Designing a helical minibinder for a Coprococcus WXG100 protein

The target was a Coprococcus protein of the WXG100 family, a group of small helical proteins associated with type VII secretion.

Target sequence: MDTKEKMSMDEYNEIMSVVNQIEFAADEMKNDTVAELDKMVEKLTKVWQGEASDEYILRMKALRDWILNTVKSVYEAVENMSIEINNQYVD

The site was a long, mostly helical surface with hydrophobic side chains interspersed among charged and polar ones. The starting design, an 86-residue minibinder, lay against it with its second and third helices.

Starting sequence: MSEELKKLLEEFKEKEDKLEKAIEEGKSPEEVEKAFIDLGKVVAKIIKVSQELSPEAFLIFLKGLKIIWKALIEELEEEAKEAAKK

Folding the sequences together gives this model.
């Protein structure tokens, strides 16, 4: 170990705990929120068909795409934050 | 940077309101898709700016966004149920 441990272990653990919570939130968005939308689309397509239902399905798919693009952006942010925090701890 | 974030948050509110109205009025699928895309672009910018500020601020924003998505999902379900009744 060298001079790069000047950030306290407690301080590092607290910050990384928040970063892990951010990643967990992204996991929930991807696994739970998208799954809720997919179940709703599946139920809707079984009981209601036609141009009107197609319009609502398109809206649901647009929301799904927004959530997945956000999840991708959040995972990228988590990676960047982790690198920056580790650099400060190692510095 | 706080001014940039303030502008982005104002833009987020504007795009969110436009999206909510588009869903509530139940009109063009293309308008709703564009509103989602526009809002998603603003969210991506907020994420980038927020990670430079603090992880705690970013987490708070994401928790708020999840609540907004849950409300939008419920609104879409209610609109679909009403439309299915004719």
């Amino acid at each position: 170990m060298d001079t790069k441990e000047k950030m306290s272990m407690d301080e590092y653990n607290e910050i990384m705990s928040v970063v892990n919570q951010i990643e967990f939130a992204a996991d929930e968005m991807k696994n739970d929120t998208v799954a809720e939308l997919d179940k709703m689309v599946e139920k809707l397509t079984k009981v209601w068909q036609g141009e009107a239902s197609d319009e609502y399905i398109l809206r649901m798919k647009a929301l799904r795409d927004w959530i997945l693009n956000t999840v991708k952006s959040v995972y990228e942010a988590v990676e960047n934050m982790s690198i920056e925090i580790n650099n400060q701890y190692v510095d | 940077m706080s001014e940039e974030l303030k502008k982005l948050l104002e833009e987020f509110k504007e795009k969110e309101d436009k999206l909510e109205k588009a869903i509530e009025e139940g009109k063009s699928p293309e308008e709703v898709e564009k509103a989602f895309i526009d809002l998603g672009k603003v969210v991506a910018k907020i994420i980038k700016v927020s990670q430079e500020l603090s992880p705690e601020a970013f987490l708070i924003f994401l928790k708020g966004l999840k609540i907004i998505w849950k409300a939008l999902i419920e609104e879409l379900e209610e609109e679909a149920k009403e439309a299915a009744k004719k």

Binder helix 2 ran along the target from Glu55 past Trp66 to Met81. Helix 3 reached from target Val18 and Ile22, across Met29, Leu63 and Met40, to Tyr56 and the loop residue Trp48. All structures and binding outcomes described here were computed, and none was measured. Each variant was made from the best design so far and compared with it.

1. Binding after L59Y was predicted to be about the same. Binder Leu59, in helix 3, had rested against target Val18, Gln21 and Ile22. Tyrosine gave up Val18, kept the others and made a hydrogen bond to Gln21, with small contact shifts elsewhere. The polar gain may have offset the lost packing, and the change was not kept.

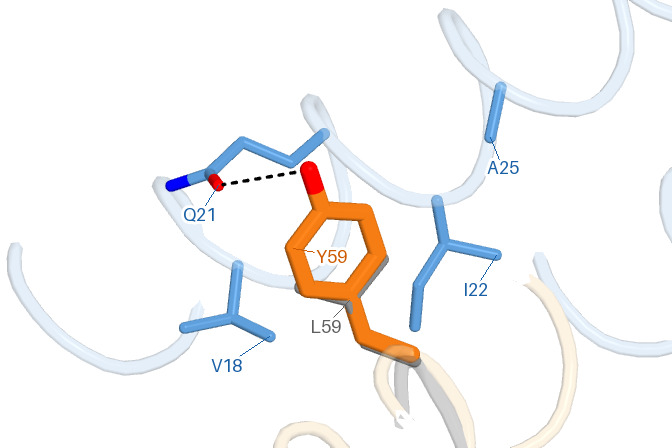
L59Y is shown with target Val18, Gln21 and Ile22, with the old side chain gray, the new one orange and the target residues blue. Dashes in these pictures mark polar contacts in a single prediction; the text follows the consensus of the predictions, so the two can differ.

2. The L76A variant was predicted to bind the target far worse. Binder Leu76, in helix 3, had packed against target Arg59, Met60 and Leu63. The variant could not be placed reliably on the target, but alanine was probably too short to fill the space among those side chains. Leucine stayed.

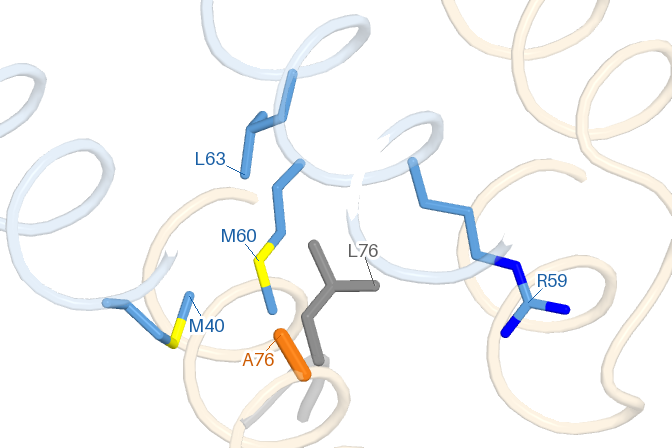
L76A is overlaid on the earlier design's pose, beside target Arg59, Met60 and Leu63.

3. When A83P was put into the binder, predicted affinity fell sharply. Binder Ala83, near the end of helix 3, had sat against target Trp48 and Tyr56. No dependable pose emerged with proline, which lacks the backbone hydrogen a helix uses for bonding and may have distorted this turn. The change was dropped.

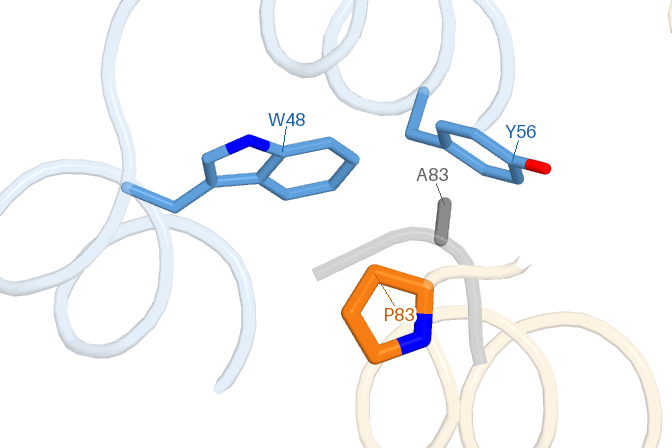
A83P is overlaid on the earlier design's pose, beside target Trp48 and Tyr56.

4. Computed binding after E79L was essentially unchanged. Binder Glu79, in helix 3, had leaned on target Tyr56, and leucine did likewise. That contact apparently did not need the negative charge, nor did it benefit from a more hydrophobic side chain. Glutamate was retained.

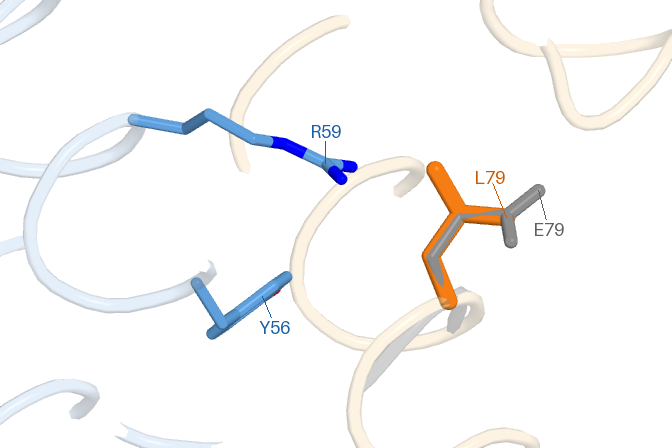
E79L is shown with target Tyr56 and Arg59.

5. With E33K, the binder was predicted to bind worse. Binder Glu33, in helix 2, had only grazed target Ala62, and the lysine variant's placement was uncertain. So slight a contact did not explain the loss, although reversing a charge can have effects at longer range. The change was set aside.

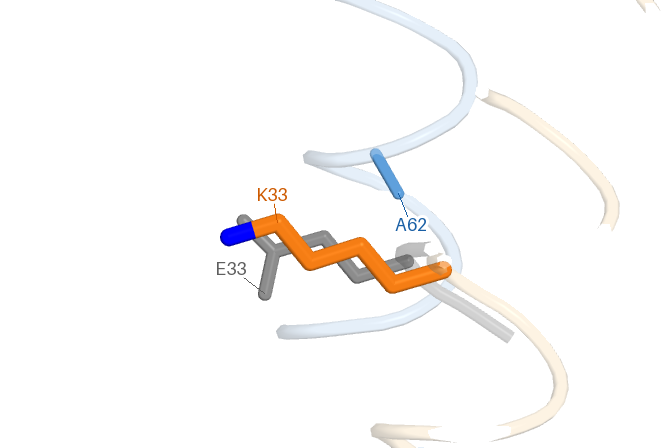
E33K is shown with target Ala62.

6. When P55A/L65M was introduced, predicted affinity fell. In binder helix 3, Pro55 had touched target Val18 and Met81, while Leu65 had lain against target Trp66. The variant gave no trustworthy pose and was not kept. Either losing the proline ring or substituting a more flexible methionine could have loosened the fit.

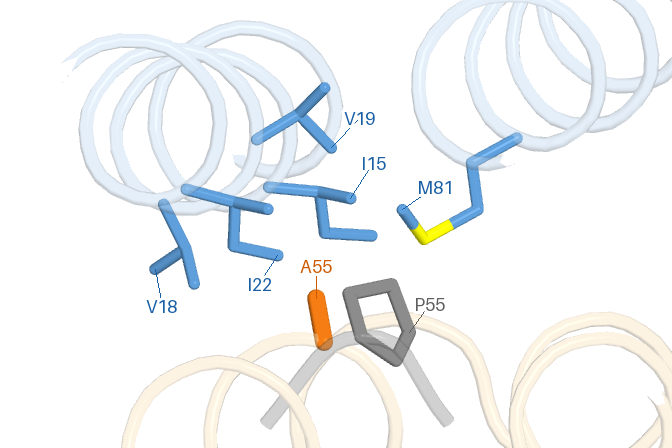
P55A is shown with target Val18, Ile22 and Met81.

7. Binding after F58A/A83K was predicted to be much weaker. Binder Phe58, in helix 3, had nestled among target Ile22, Val74 and Met81. Alanine removed that ring, while lysine put a long, charged side chain where binder Ala83 had met target Trp48 and Tyr56. Either could have done the damage, and the new contacts could not be established. Both were discarded.

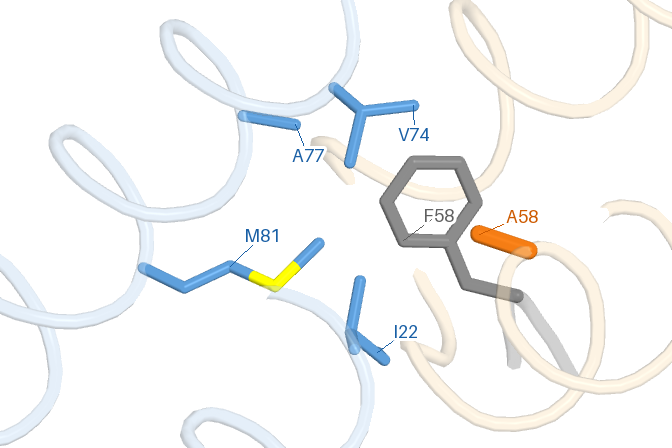
F58A is shown with target Ile22, Val74, Ala77 and Met81.

8. The P55V/I73E variant was expected to bind far worse. Binder Ile73, in helix 3, had packed against target Glu36, Leu37 and Met40, so glutamate would have faced both hydrophobic neighbors and a like charge. That was a plausible penalty, but no reliable pose confirmed it, and valine also replaced the proline beside target Val18 and Met81. Neither change was kept.

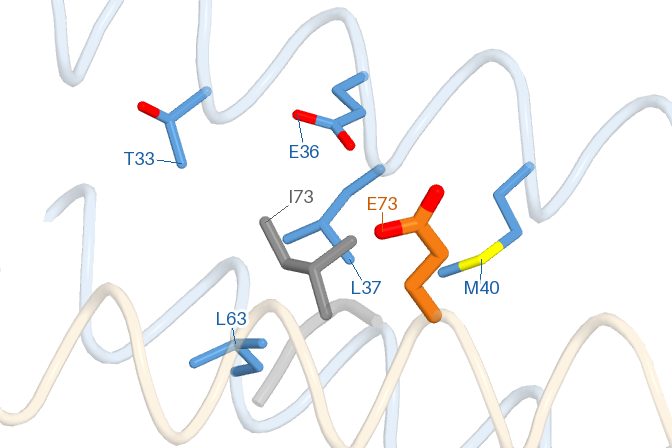
I73E is overlaid on the earlier design's pose, beside target Glu36, Leu37 and Met40.

9. When L72T/A80E went into the binder, computed affinity dropped steeply. In helix 3, binder Leu72 had contacted target Leu63, and binder Ala80 had fitted against target Leu44 and Tyr56. The new arrangement was unresolved. Threonine may have offered too little hydrophobic surface, or glutamate too much bulk and charge, and the pair was dropped.

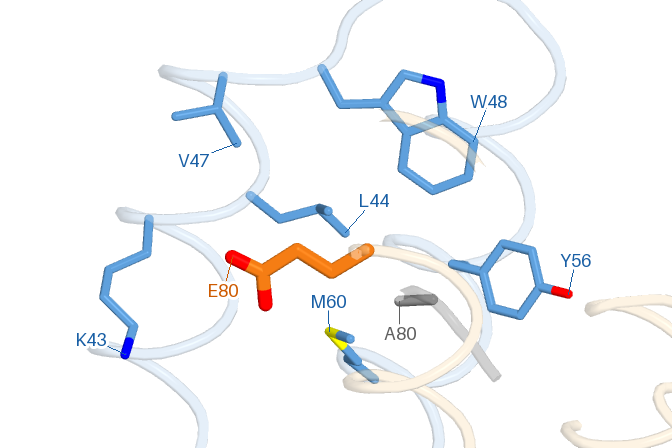
A80E is overlaid on the earlier design's pose, beside target Leu44, Trp48 and Tyr56.

10. Binding after P55L was predicted to be weaker. This change isolated binder Pro55, at the start of helix 3 beside target Val18 and Met81. Leucine gave no convincing pose and was not adopted. Together with the paired alanine and valine variants, the result suggested that proline's compact shape or backbone constraint mattered more than hydrophobicity alone.

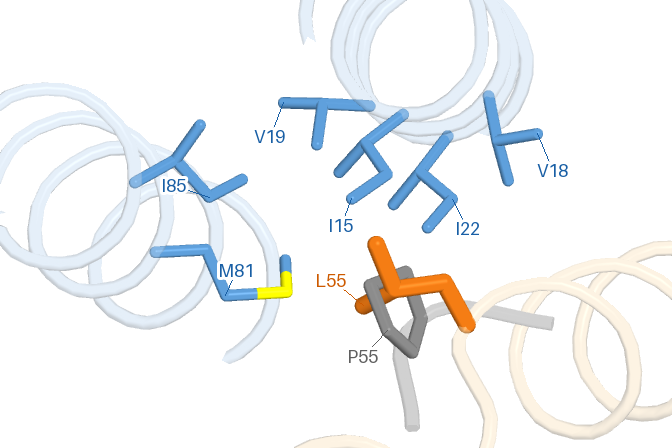
P55L is shown with target Val18, Ile22 and Met81.

11. With F36W/I73D, the binder was predicted to bind far worse. Binder Phe36, in helix 2, had lain against target Ala62, Leu63 and Trp66, where tryptophan may have been too large. Aspartate at binder position 73 again brought an acid toward target Glu36, Leu37 and Met40. The variant could not be positioned with confidence, nor the two effects separated, and it was set aside.

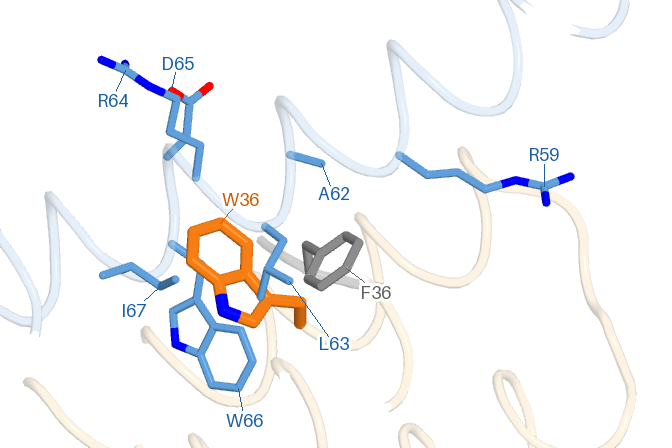
F36W is overlaid on the earlier design's pose, beside target Ala62, Leu63 and Trp66.

12. When L59I was introduced, predicted affinity held about level. Isoleucine at binder position 59 touched target Val18, Gln21 and Ile22, just as leucine had. With tyrosine also tolerated, this position seemed to accept several shapes of sizable side chain. The starting design remained the best design so far.

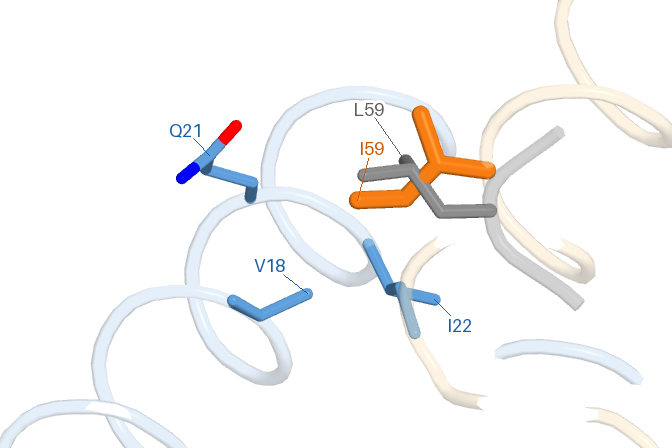
L59I is shown with target Val18, Gln21 and Ile22.

13. Modelled binding after Q51M/E79R was weaker. Binder Gln51, in helix 2, had touched target Met81, and binder Glu79 had touched target Tyr56. The contacts of their replacements were uncertain. Since leucine had been tolerated at position 79, losing the acid was an unlikely cause by itself. Arginine may have repelled nearby target Arg59, or methionine may have fitted poorly. Neither was retained.

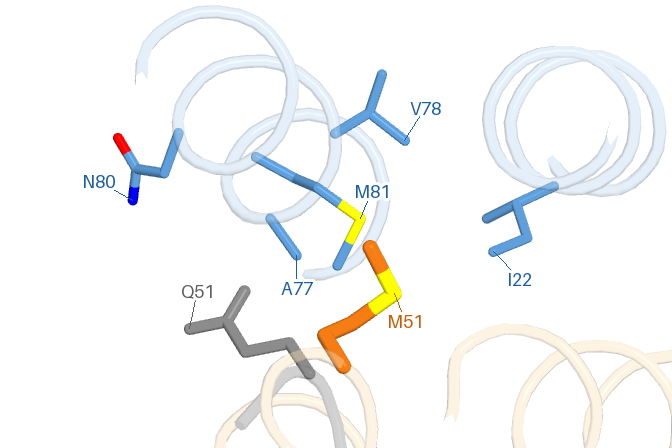
Q51M is shown with target Ala77, Asn80 and Met81.

14. The E33M/E79D variant was predicted to bind about as well. Binder Met33 packed against target Leu58 and Ala62, where glutamate had only brushed Ala62, and binder Asp79 kept the contact with target Tyr56. Elsewhere, binder Trp69 gained target Leu63, but binder Phe58 lost target Val74 and binder Glu77 came near the like charge of target Glu36. These effects may have cancelled, and the pair was not carried forward.

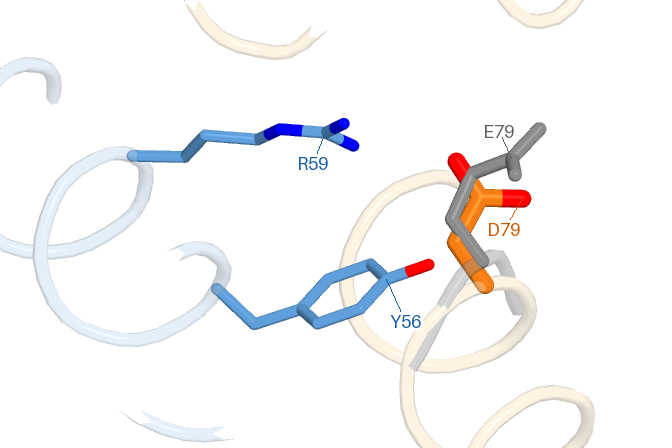
E79D is shown with target Tyr56 and Arg59.

15. When G40Y/Q51L was put into helix 2, predicted affinity fell. Binder Gly40 had scarcely reached target Trp66, and a tyrosine there may have crowded that ring. Leucine replaced the glutamine beside target Met81, so a hydrophobic residue at binder position 51 again accompanied a loss, though again not alone. The variant had no reliable pose and was dropped.

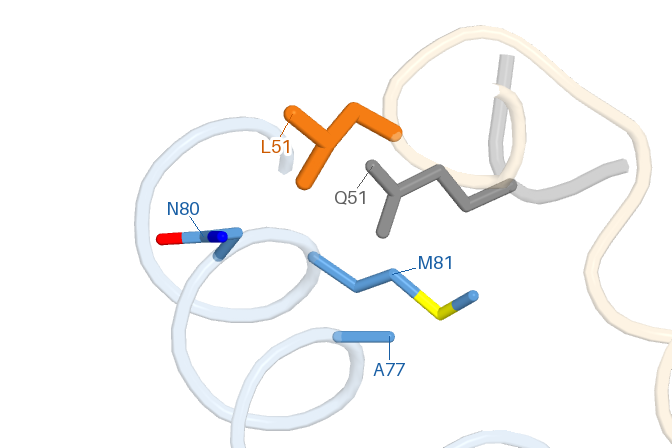
Q51L is shown with target Ala77, Asn80 and Met81.

16. Binding after L39M/I73A was computed to be weaker. Binder Leu39, in helix 2, had rested on target Trp66, and binder Ile73 on target Glu36, Leu37 and Met40. Alanine probably left the latter patch underfilled, but the pose was uncertain and methionine could have contributed. Both original residues stayed.

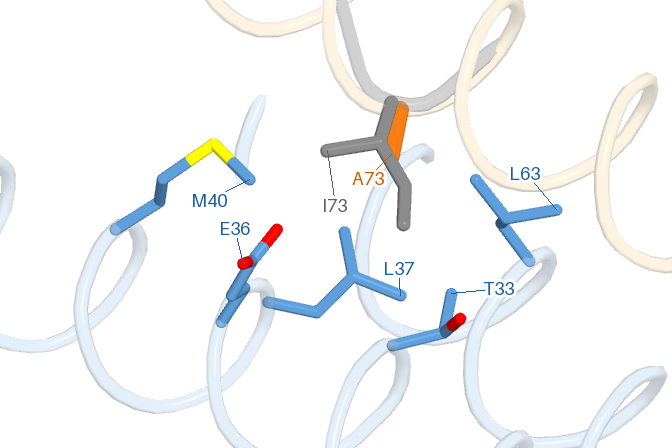
I73A is shown with target Glu36, Leu37 and Met40.

17. With F36L/K66N, the binder was predicted to bind far better. In helix 2, binder Leu36 kept phenylalanine's contacts with target Leu63 and Trp66 but not Ala62. In helix 3, binder Lys66 had formed a salt bridge with target Glu28, whereas Asn66 packed against target Met29 and hydrogen-bonded to Thr33. Binder Trp69 also gained target Leu63, and binder Lys70 reached target Thr33. The smaller side chains may have let the helices settle more snugly, though neither change could be credited alone. This became the best design so far.

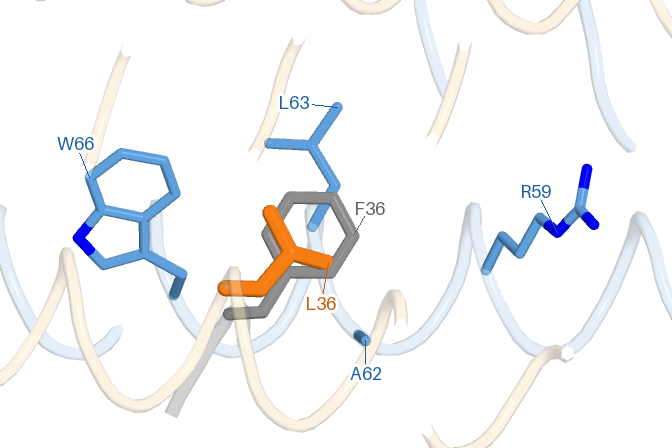
F36L is shown with target Arg59, Ala62, Leu63 and Trp66.

18. When I73F was added to that design, predicted affinity fell sharply. Binder Ile73 had been packed against target Leu37 and Met40, and the phenylalanine variant could not be placed with any certainty. Because phenylalanine is also hydrophobic, the loss pointed to size or shape, with a rigid ring perhaps unable to fit. Isoleucine stayed.

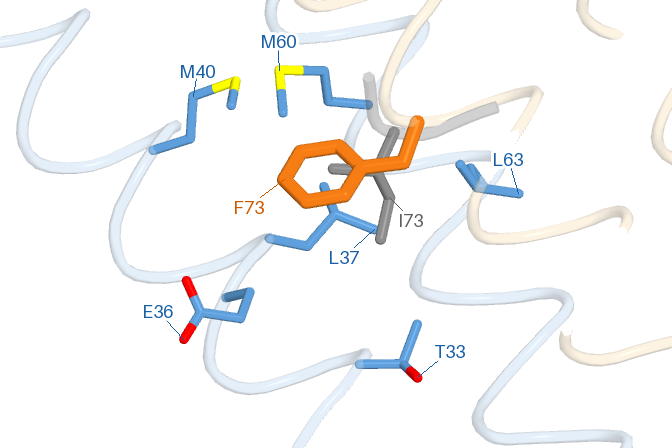
I73F is shown with target Glu36, Leu37 and Met40.

19. Binding after V43T was predicted to be stronger. Binder Val43, in helix 2, had packed against target Trp66. Threonine, nearly the same shape but bearing a hydroxyl, kept that packing and added a hydrogen bond to the same residue, which plausibly explained the gain. Binder Phe12, in helix 1, also reached target Trp66, and binder Leu76 regained contact with target Leu63. The change was kept.

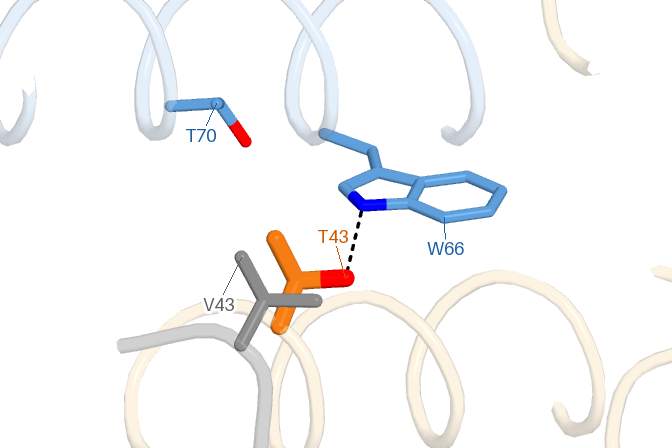
V43T is shown with target Trp66 and Thr70.

The best design overall carried F36L/V43T/K66N. It was predicted to bind far better than the starting design, and its interface was modelled with confidence.

Final sequence: MSEELKKLLEEFKEKEDKLEKAIEEGKSPEEVEKALIDLGKVTAKIIKVSQELSPEAFLIFLKGLNIIWKALIEELEEEAKEAAKK

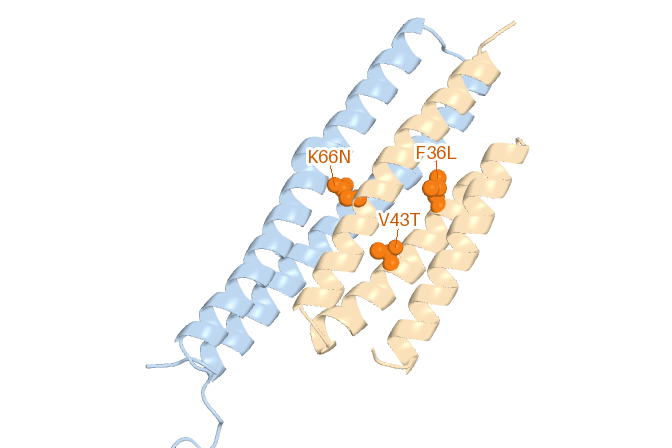
The whole final complex is shown with the target pale blue, the binder pale orange and the side chains that differ from the start as orange spheres.

For this target, the predictions favored a long, closely fitted hydrophobic face with well-placed hydrogen bonds. At its center, binder Phe12, Leu36, Leu39, Thr43, Leu65, Trp69 and Leu72 surrounded target Trp66. Threonine at binder position 43 supplied both packing and a hydrogen bond. Leucine at 36 and asparagine at 66, the latter bonded to target Thr33, were favored as a pair.

Along binder helix 3, single changes supported a compact proline at 55, a branched isoleucine at 73, the reach of leucine at 76, and helix-friendly alanine over proline at 83. The aromatic Phe58 and small Ala80 also appeared worth keeping, although that evidence came from paired changes. Binder positions 59 and 79 allowed some variety without a predicted gain.

The predictions argued against shortening binder Leu76, putting phenylalanine at 73, or placing lysine at 33. Less directly, they disfavored an acid or alanine at 73, long charged side chains at 80 and 83, and large rings at 36 and 40. Extra hydrophobic bulk brought no predicted benefit in these variants, and the gains came with side chains of similar or smaller size that preserved packing and added hydrogen bonds.